# Design review: a minibinder against an HTH merR-type domain-containing protein

The target was an HTH merR-type domain-containing protein from Pseudomonadota.

Target sequence: MSVFTIGALAKASGLTTPTIRYYEEIGLIPKARRSGSGQRYYEDADLSRLTFIRQCRDFGFGIEQVKVLLDLSISQDRDCIETRDIAQAHLAEVRQKLDELQALEKRLAAFVDRCNEACAGGPSCDCVIFRDLAEPKPRPCCGSSSGER

Starting binder sequence: FFERQMDRFRLFIRRRGGVPPEQIRLMMRLMDENEDFYHYVQRRRAAGSPGVEEELRRDLEEFERWAEEQMAEMDPDVRRFAEEYFREFLRELQ

Modelled complex:
């Protein structure tokens, strides 16, 4: 039911008017319609589209991925299945990065633990951290593997 | 610039021992909007229309007001990070 000016749309979506104009320019949203007076206006569908874009960006999708997802959402064919597949692929990427960060955290924590055990008052040149850093970095057999079987 | 700032935010989160999810969402939104605004500005300048710099000045004023509103909703330490980030962004925008 709602009709928006660009300013009202920006407020409702949490975006700025330059961003909405940018999205029009790159084809992420349709160009604004004109009223009988020639004034640009937007409808509830435009707000829903911007909300979708914002939520996709919040999930970490880039502009080009959002454009693909929007194109799929307009399609009346199997767009739900294709949208799910794109989201699943992105989720897998996010999970992989999360696993990598967790592995890094565990390796650093192990280094700190070894340093705490070895730094009972000895010279820095004897610190186990320096010895580990001086070695080629082999794959730790117990640290970086998540236990994937 | 934007990749480096994302790395700095990840380090900030780790040093703080975590950041509430809503605060991460606010900062991510600010970073996304800054990147989109940057590309908008570059496209407008590349078009080279007369009066483009005055138009961009007005757009920047609106964008700065919006950013201040977003940062006002942040916890103090996240806000301080965001303010530093935004200051650097404004320099990069030139």
């Amino acid at each position: 039911m709602s009709v928006f000016t660009i300013g009202a749309l920006a407020k409702a979506s949490g975006l700025t008017t330059p961003t909405i104009r940018y999205y029009e320019e790159i084809g992420l949203i349709p160009k604004a319609r004109r009223s009988g007076s020639g004034q640009r206006y937007y409808e509830d569908a435009d707000l829903s589209r911007l909300t979708f874009i914002r939520q996709c960006r919040d999930f970490g999708f880039g502009i080009e991925q959002v454009k693909v997802l929007l194109d799929l959402s307009i399609s009346q064919d199997r767009d739900c299945i294709e949208t799910r597949d794109i989201a699943q692929a992105h989720l897998a990427e996010v999970r992989q990065k999360l696993d990598e960060l967790q592995a890094l955290e565990k390796r650093l924590a192990a280094f700190v633990d070894r340093c705490n055990e070895a730094c009972a008052g000895g010279p820095s040149c004897d610190c186990v951290i320096f010895r580990d850093l001086a070695e080629p970095k082999p794959r730790p057999c117990c640290g970086s593997s998540s236990g994937e079987r | 610039f934007f990749e480096r700032q994302m790395d700095r935010f990840r380090l900030f989160i780790r040093r703080r021992g975590g950041v509430p999810p809503e605060q991460i969402r606010l900062m991510m939104r600010l970073m996304d909007e800054n990147e989109d605004f940057y590309h908008y500005v570059q496209r407008r300048r590349a078009a080279g229309s007369p009066g483009v710099e005055e138009e961009l000045r007005r757009d920047l004023e609106e964008f700065e007001r919006w950013a201040e509103e977003q940062m006002a909703e942040m916890d103090p330490d996240v806000r301080r990070f965001a303010e530093e980030y935004f200051r650097e962004f404004l320099r990069e925008l030139q």

All structures and binding changes were computed rather than measured, with each variant judged by how a structure prediction model scored its interface.

## Step 1: Arg44→Glu

Arg44, on the binder's second helix, formed a salt bridge with target Glu25 while lying near the positively charged target Arg21. With glutamate in its place, the variant scored about level with the starting design, which remained the incumbent. Glu44 sat close to the like charge of target Glu25, so the reversal apparently exchanged one repulsion for another, and the lost bridge seemed to matter little.

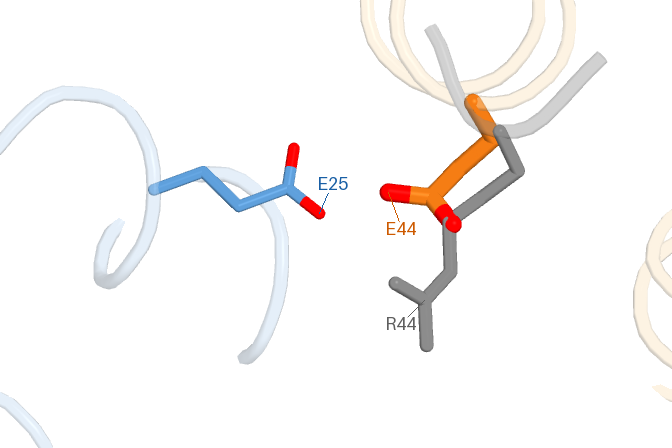
Binder Arg44→Glu beside target Glu25, with the old side chain in gray, the new one in orange and the target in blue. Only one of the repeated predictions is pictured each time, with dashes for its possible hydrogen bonds; a bond that most other predictions lack is treated as absent in the text.

## Step 2: Tyr40→Asn

One turn earlier, binder Tyr40 rested against target Pro18 and Tyr22 and hydrogen-bonded to target Arg21. The asparagine variant was predicted to bind far worse than the incumbent. It could not be placed reliably on the target. Asparagine can form hydrogen bonds, but it probably lacked the reach and broad ring surface needed to cover this patch.

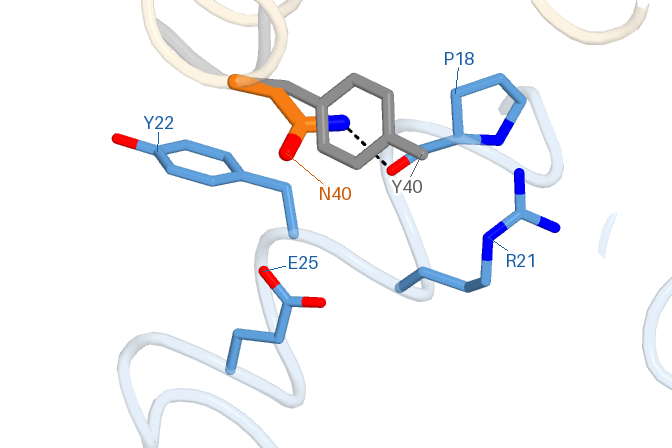
Binder Tyr40→Asn with target Pro18, Arg21, Tyr22 and Glu25.

## Step 3: Arg43→Lys

Binder Arg43, also on the second helix, lay along target Tyr22 and Ile26 and made a salt bridge with target Glu25. Lysine was inferior by the score, and the variant's binding arrangement was uncertain. Since the positive charge was preserved, the result suggested a role for arginine's longer reach or its flat guanidinium group, which can both pack and donate several hydrogen bonds.

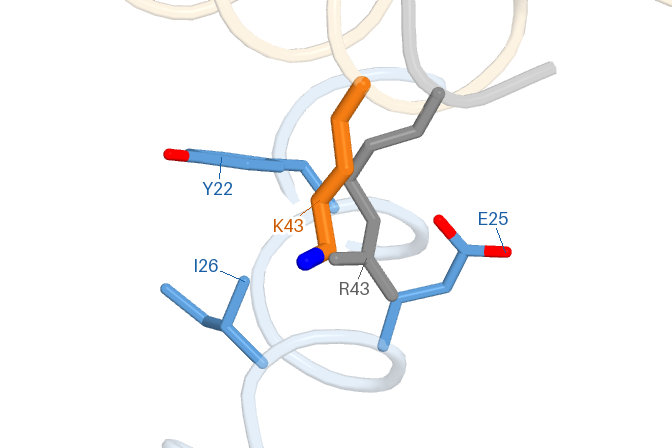
Binder Arg43→Lys near target Tyr22, Glu25 and Ile26.

## Step 4: Arg43→Val

Valine next replaced the same arginine, which spanned target Tyr22, Glu25 and Ile26. This variant scored far below the incumbent and yielded no dependable model of the complex. A short, uncharged side chain would be expected to forfeit both the salt bridge and much of the packing, and valine's branching also suits helices poorly.

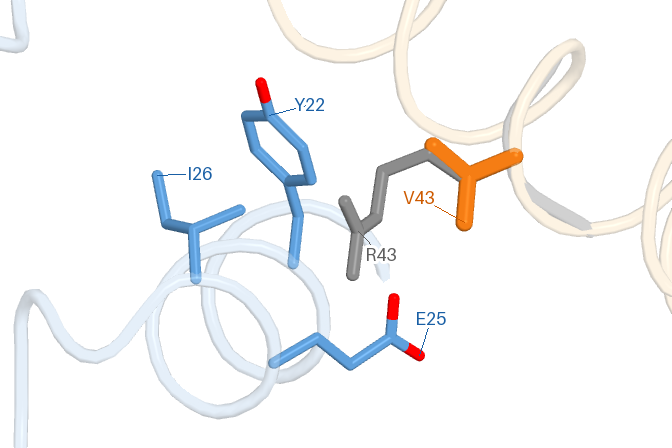
Binder Arg43→Val, superimposed on the incumbent's pose, with target Tyr22, Glu25 and Ile26.

## Step 5: Arg29→Asp

Earlier in the second helix, binder Arg29 formed a salt bridge with target Asp58 and touched target Arg54, despite the two arginines' shared charge. Aspartate made the design far inferior by the score. Its contacts could not be assigned with confidence, but the edit plausibly turned attraction to target Asp58 into repulsion, with too short a side chain to profit from target Arg54.

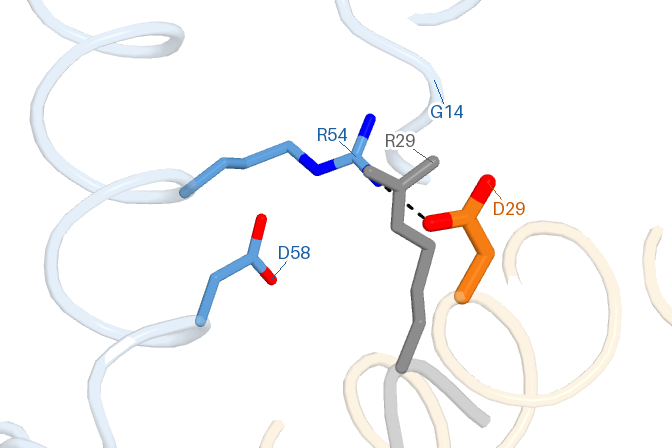
Binder Arg29→Asp alongside target Gly14, Arg54 and Asp58.

## Step 6: Tyr40→Arg

This edit put arginine in place of the binder tyrosine that met target Pro18, Arg21 and Tyr22. The score fell far below the incumbent's, and no trustworthy placement emerged. As with asparagine, losing the aromatic ring was a likely cause. Bringing a positive charge near target Arg21 may have added to the cost.

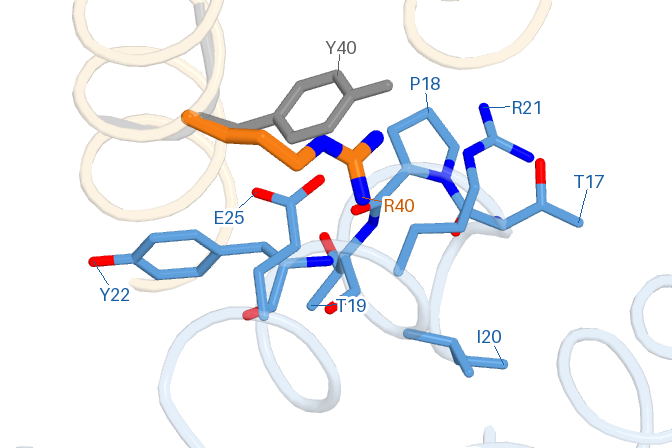
Binder Arg at the site of Tyr40→Arg, overlaid on the incumbent's pose, among target residues including Pro18, Arg21, Tyr22 and Glu25.

## Step 7: Asp36→Phe

Binder Asp36, on the second helix, contacted target Tyr22, hydrogen-bonded to target Tyr23 and paired with the charge of target Arg57. With phenylalanine there, the design was predicted to bind worse. The model left its docking unresolved. A nonpolar ring could replace neither the hydrogen bond nor the salt bridge, which probably outweighed any benefit from the nearby target tyrosines.

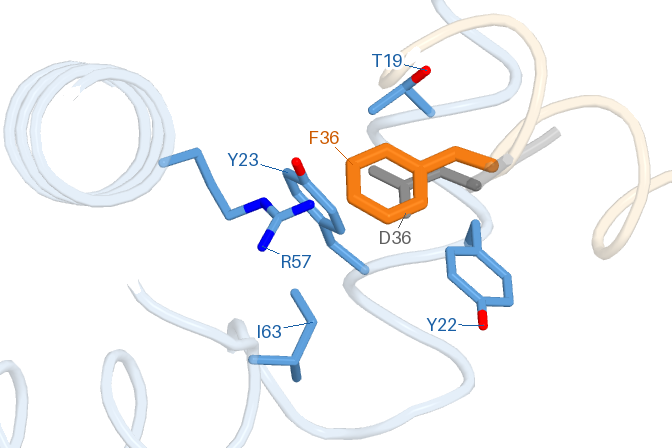
Binder Asp36→Phe amid target Thr19, Tyr22, Tyr23, Arg57 and Ile63.

## Step 8: Asp59→Leu

On the binder's third helix, Asp59 sat against target Pro18 and formed a salt bridge with target Arg21. The leucine variant scored far below the incumbent, with a complex too uncertain to read contacts from. Leucine has a broadly similar branched shape but no charge, pointing to the lost pairing with target Arg21 as the likely problem.

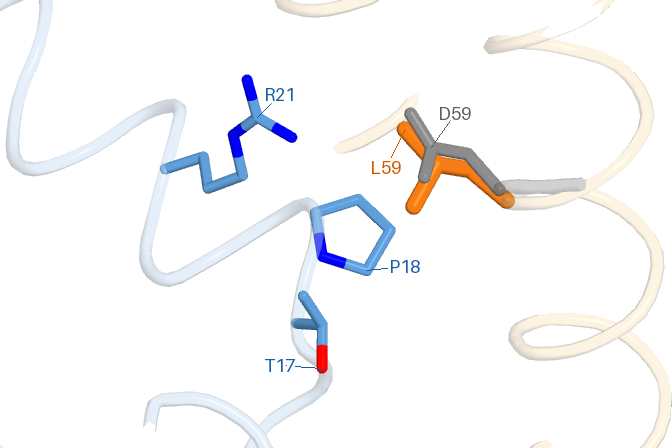
Binder Asp59→Leu next to target Thr17, Pro18 and Arg21.

## Step 9: Glu73→Ser

Further along the third helix, binder Glu73 had no consistent contact with the target. Serine left the score essentially unchanged, and the starting design was still the incumbent. Ser73 likewise stayed out of the interface, which probably explained the tolerance. Elsewhere, binder Trp66 lost its hydrogen bond to the backbone of target Gly14 at no evident cost.

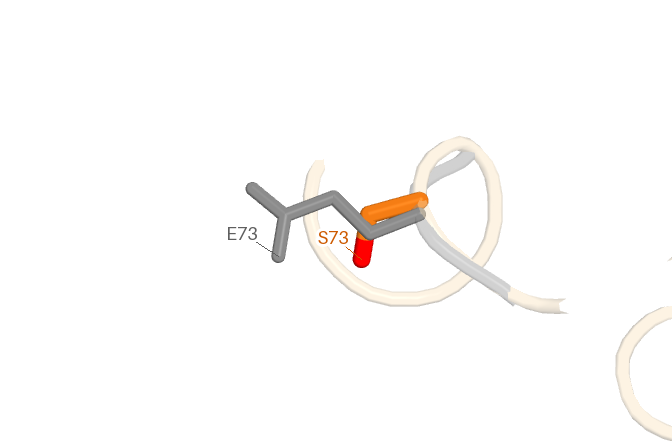
Binder Glu73→Ser, with the old binder aligned to the new pose and no target residue near enough to draw.

## Step 10: Asp32→Ala

Binder Asp32, on the second helix, only grazed target Arg57. The alanine variant was predicted to bind far better and became the incumbent.

Ala32 nestled against target Arg57 and hydrogen-bonded to it through the binder backbone. Binder Glu35 also gained a salt bridge with that arginine, and binder Arg29 added packing against target Asp58. Although an aspartate near an arginine looks attractive, this one had formed no salt bridge. A small, helix-favoring residue may have made room for target Arg57 to settle among better-placed partners.

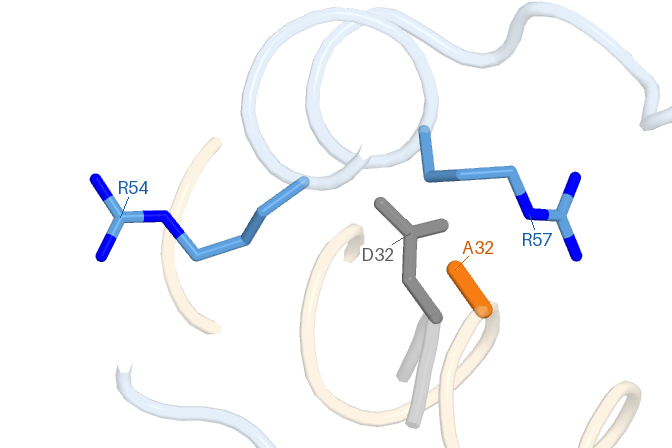
Binder Asp32→Ala with target Arg54 and Arg57.

## Step 11: Phe63→Val

In the incumbent carrying Ala32, binder Phe63 on the third helix leaned against target Thr16. Valine proved superior by the score, so this edit was carried forward too.

Val63 kept the contact with target Thr16. Binder Glu33 now also touched that threonine and hydrogen-bonded to both its side chain and its backbone, suggesting that the bulky ring had limited access. Binder Arg44 lost its salt bridge with target Glu25, another sign that this pairing was dispensable.

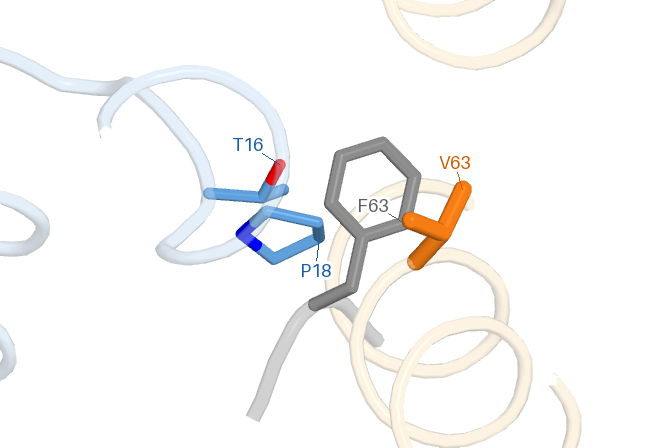
Binder Phe63→Val beside target Thr16 and Pro18.

## Step 12: Ser49→Gly

Ser49 lay in the loop between the binder's second and third helices and made no persistent target contact. The glycine variant scored on a par with the incumbent and was not adopted. Gly49 did not engage the target either, and any added loop flexibility appeared to have little effect.

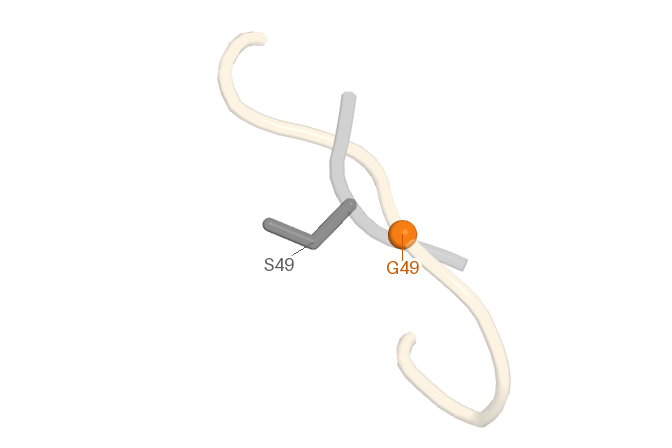
Binder Ser49→Gly, with no target residue within drawing distance.

## Step 13: Asp36→Glu

In the incumbent, binder Asp36 touched target Tyr22 and Tyr23, hydrogen-bonded to the latter and formed a salt bridge with target Arg57. Lengthened to glutamate, it gave a design predicted to bind about equally well, so the incumbent stood. Glu36 preserved all those interactions and also reached target Thr19. Taken with the phenylalanine result, this suggested that the carboxylate mattered more than the exact side-chain length.

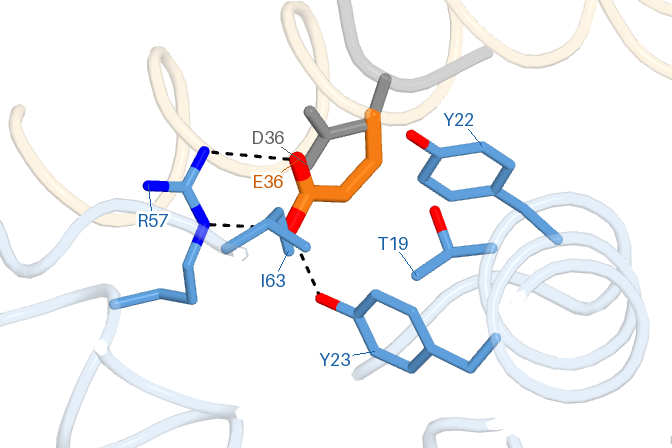
Binder Asp36→Glu among target Thr19, Tyr22, Tyr23, Arg57 and Ile63.

## Step 14: Glu33→Tyr

From the second helix, binder Glu33 lay against target Thr16 and Thr19, hydrogen-bonding to both side chains and to the backbone of the former. Tyrosine scored below the incumbent and was not kept.

Tyr33 instead contacted target Leu15 and Arg57, and the binder shifted on the target. Binder Arg29 lost its packing against target Arg54 and Asp58, as did binder Ala32 against target Arg57. The ring apparently could not reproduce the hydrogen-bond network, and accommodating it may have pulled its neighbors out of place.

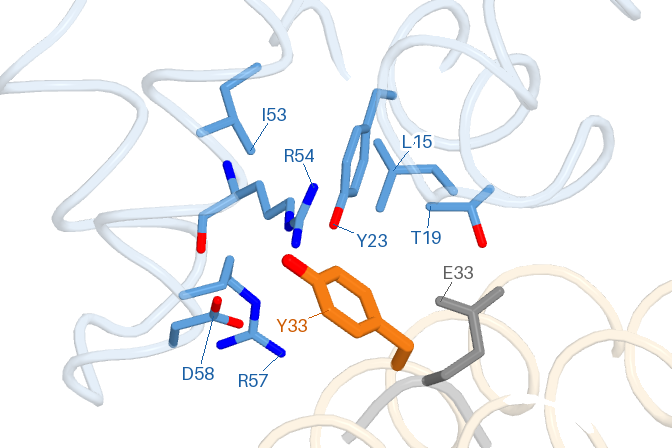
Binder Glu33→Tyr with target residues including Leu15, Thr19, Arg54, Arg57 and Asp58.

## Step 15: Arg43→Tyr

Binder Arg43 still rested on target Tyr22 and Ile26 and paired with target Glu25. Exchanging it for tyrosine gave a variant inferior by the score, leaving the incumbent in place. Tyr43 touched and hydrogen-bonded to target Glu25, but the salt bridge and arginine's other contacts were gone. Binder Tyr40 also lost its packing against target Glu25. Together with lysine and valine, this implied that the site favored arginine's combination of charge, reach and shape.

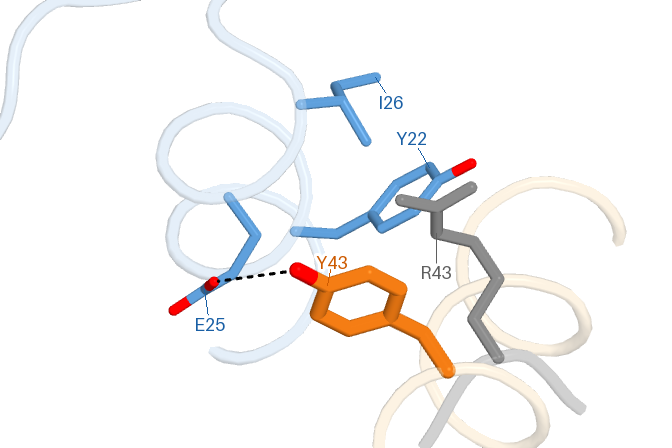
Binder Arg43→Tyr near target Tyr22, Glu25 and Ile26.

## The best design and what the target favors

The best design of the series carried Asp32→Ala + Phe63→Val. It was predicted to bind far better than the start, and its interface was modelled with confidence.

Final binder sequence: FFERQMDRFRLFIRRRGGVPPEQIRLMMRLMAENEDFYHYVQRRRAAGSPGVEEELRRDLEEVERWAEEQMAEMDPDVRRFAEEYFREFLRELQ

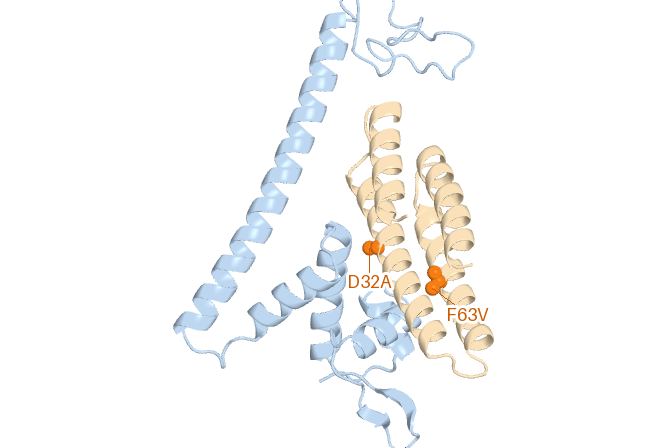
The whole final complex, with the target in pale blue, the binder in pale orange and the side chains from Asp32→Ala + Phe63→Val as orange spheres.

The predictions favored an interface carried by the binder's second and third helices. Binder position 40 called for tyrosine against target Pro18 and Tyr22, probably for its ring, and position 43 for arginine across target Tyr22, Glu25 and Ile26. Complementary charges were preferred at binder Arg29, facing target Asp58, and binder Asp59, facing target Arg21. Either acidic residue served at binder position 36, opposite target Tyr23 and Arg57, while binder Glu33 suited target Thr16 and Thr19. Binder Phe37, His39, Glu62 and Trp66 also made contacts but were never varied.

Smaller nonpolar side chains were favored at two binder positions, alanine at 32 and valine at 63, apparently because they let nearby polar groups engage the target. The edits tried at binder positions 44, 49 and 73 made little difference. The predictions argued against aromatic bulk at binder positions 33 and 36, reversing the charge at 29, removing it at 59, and giving up Tyr40 or Arg43, even when lysine kept the latter's charge.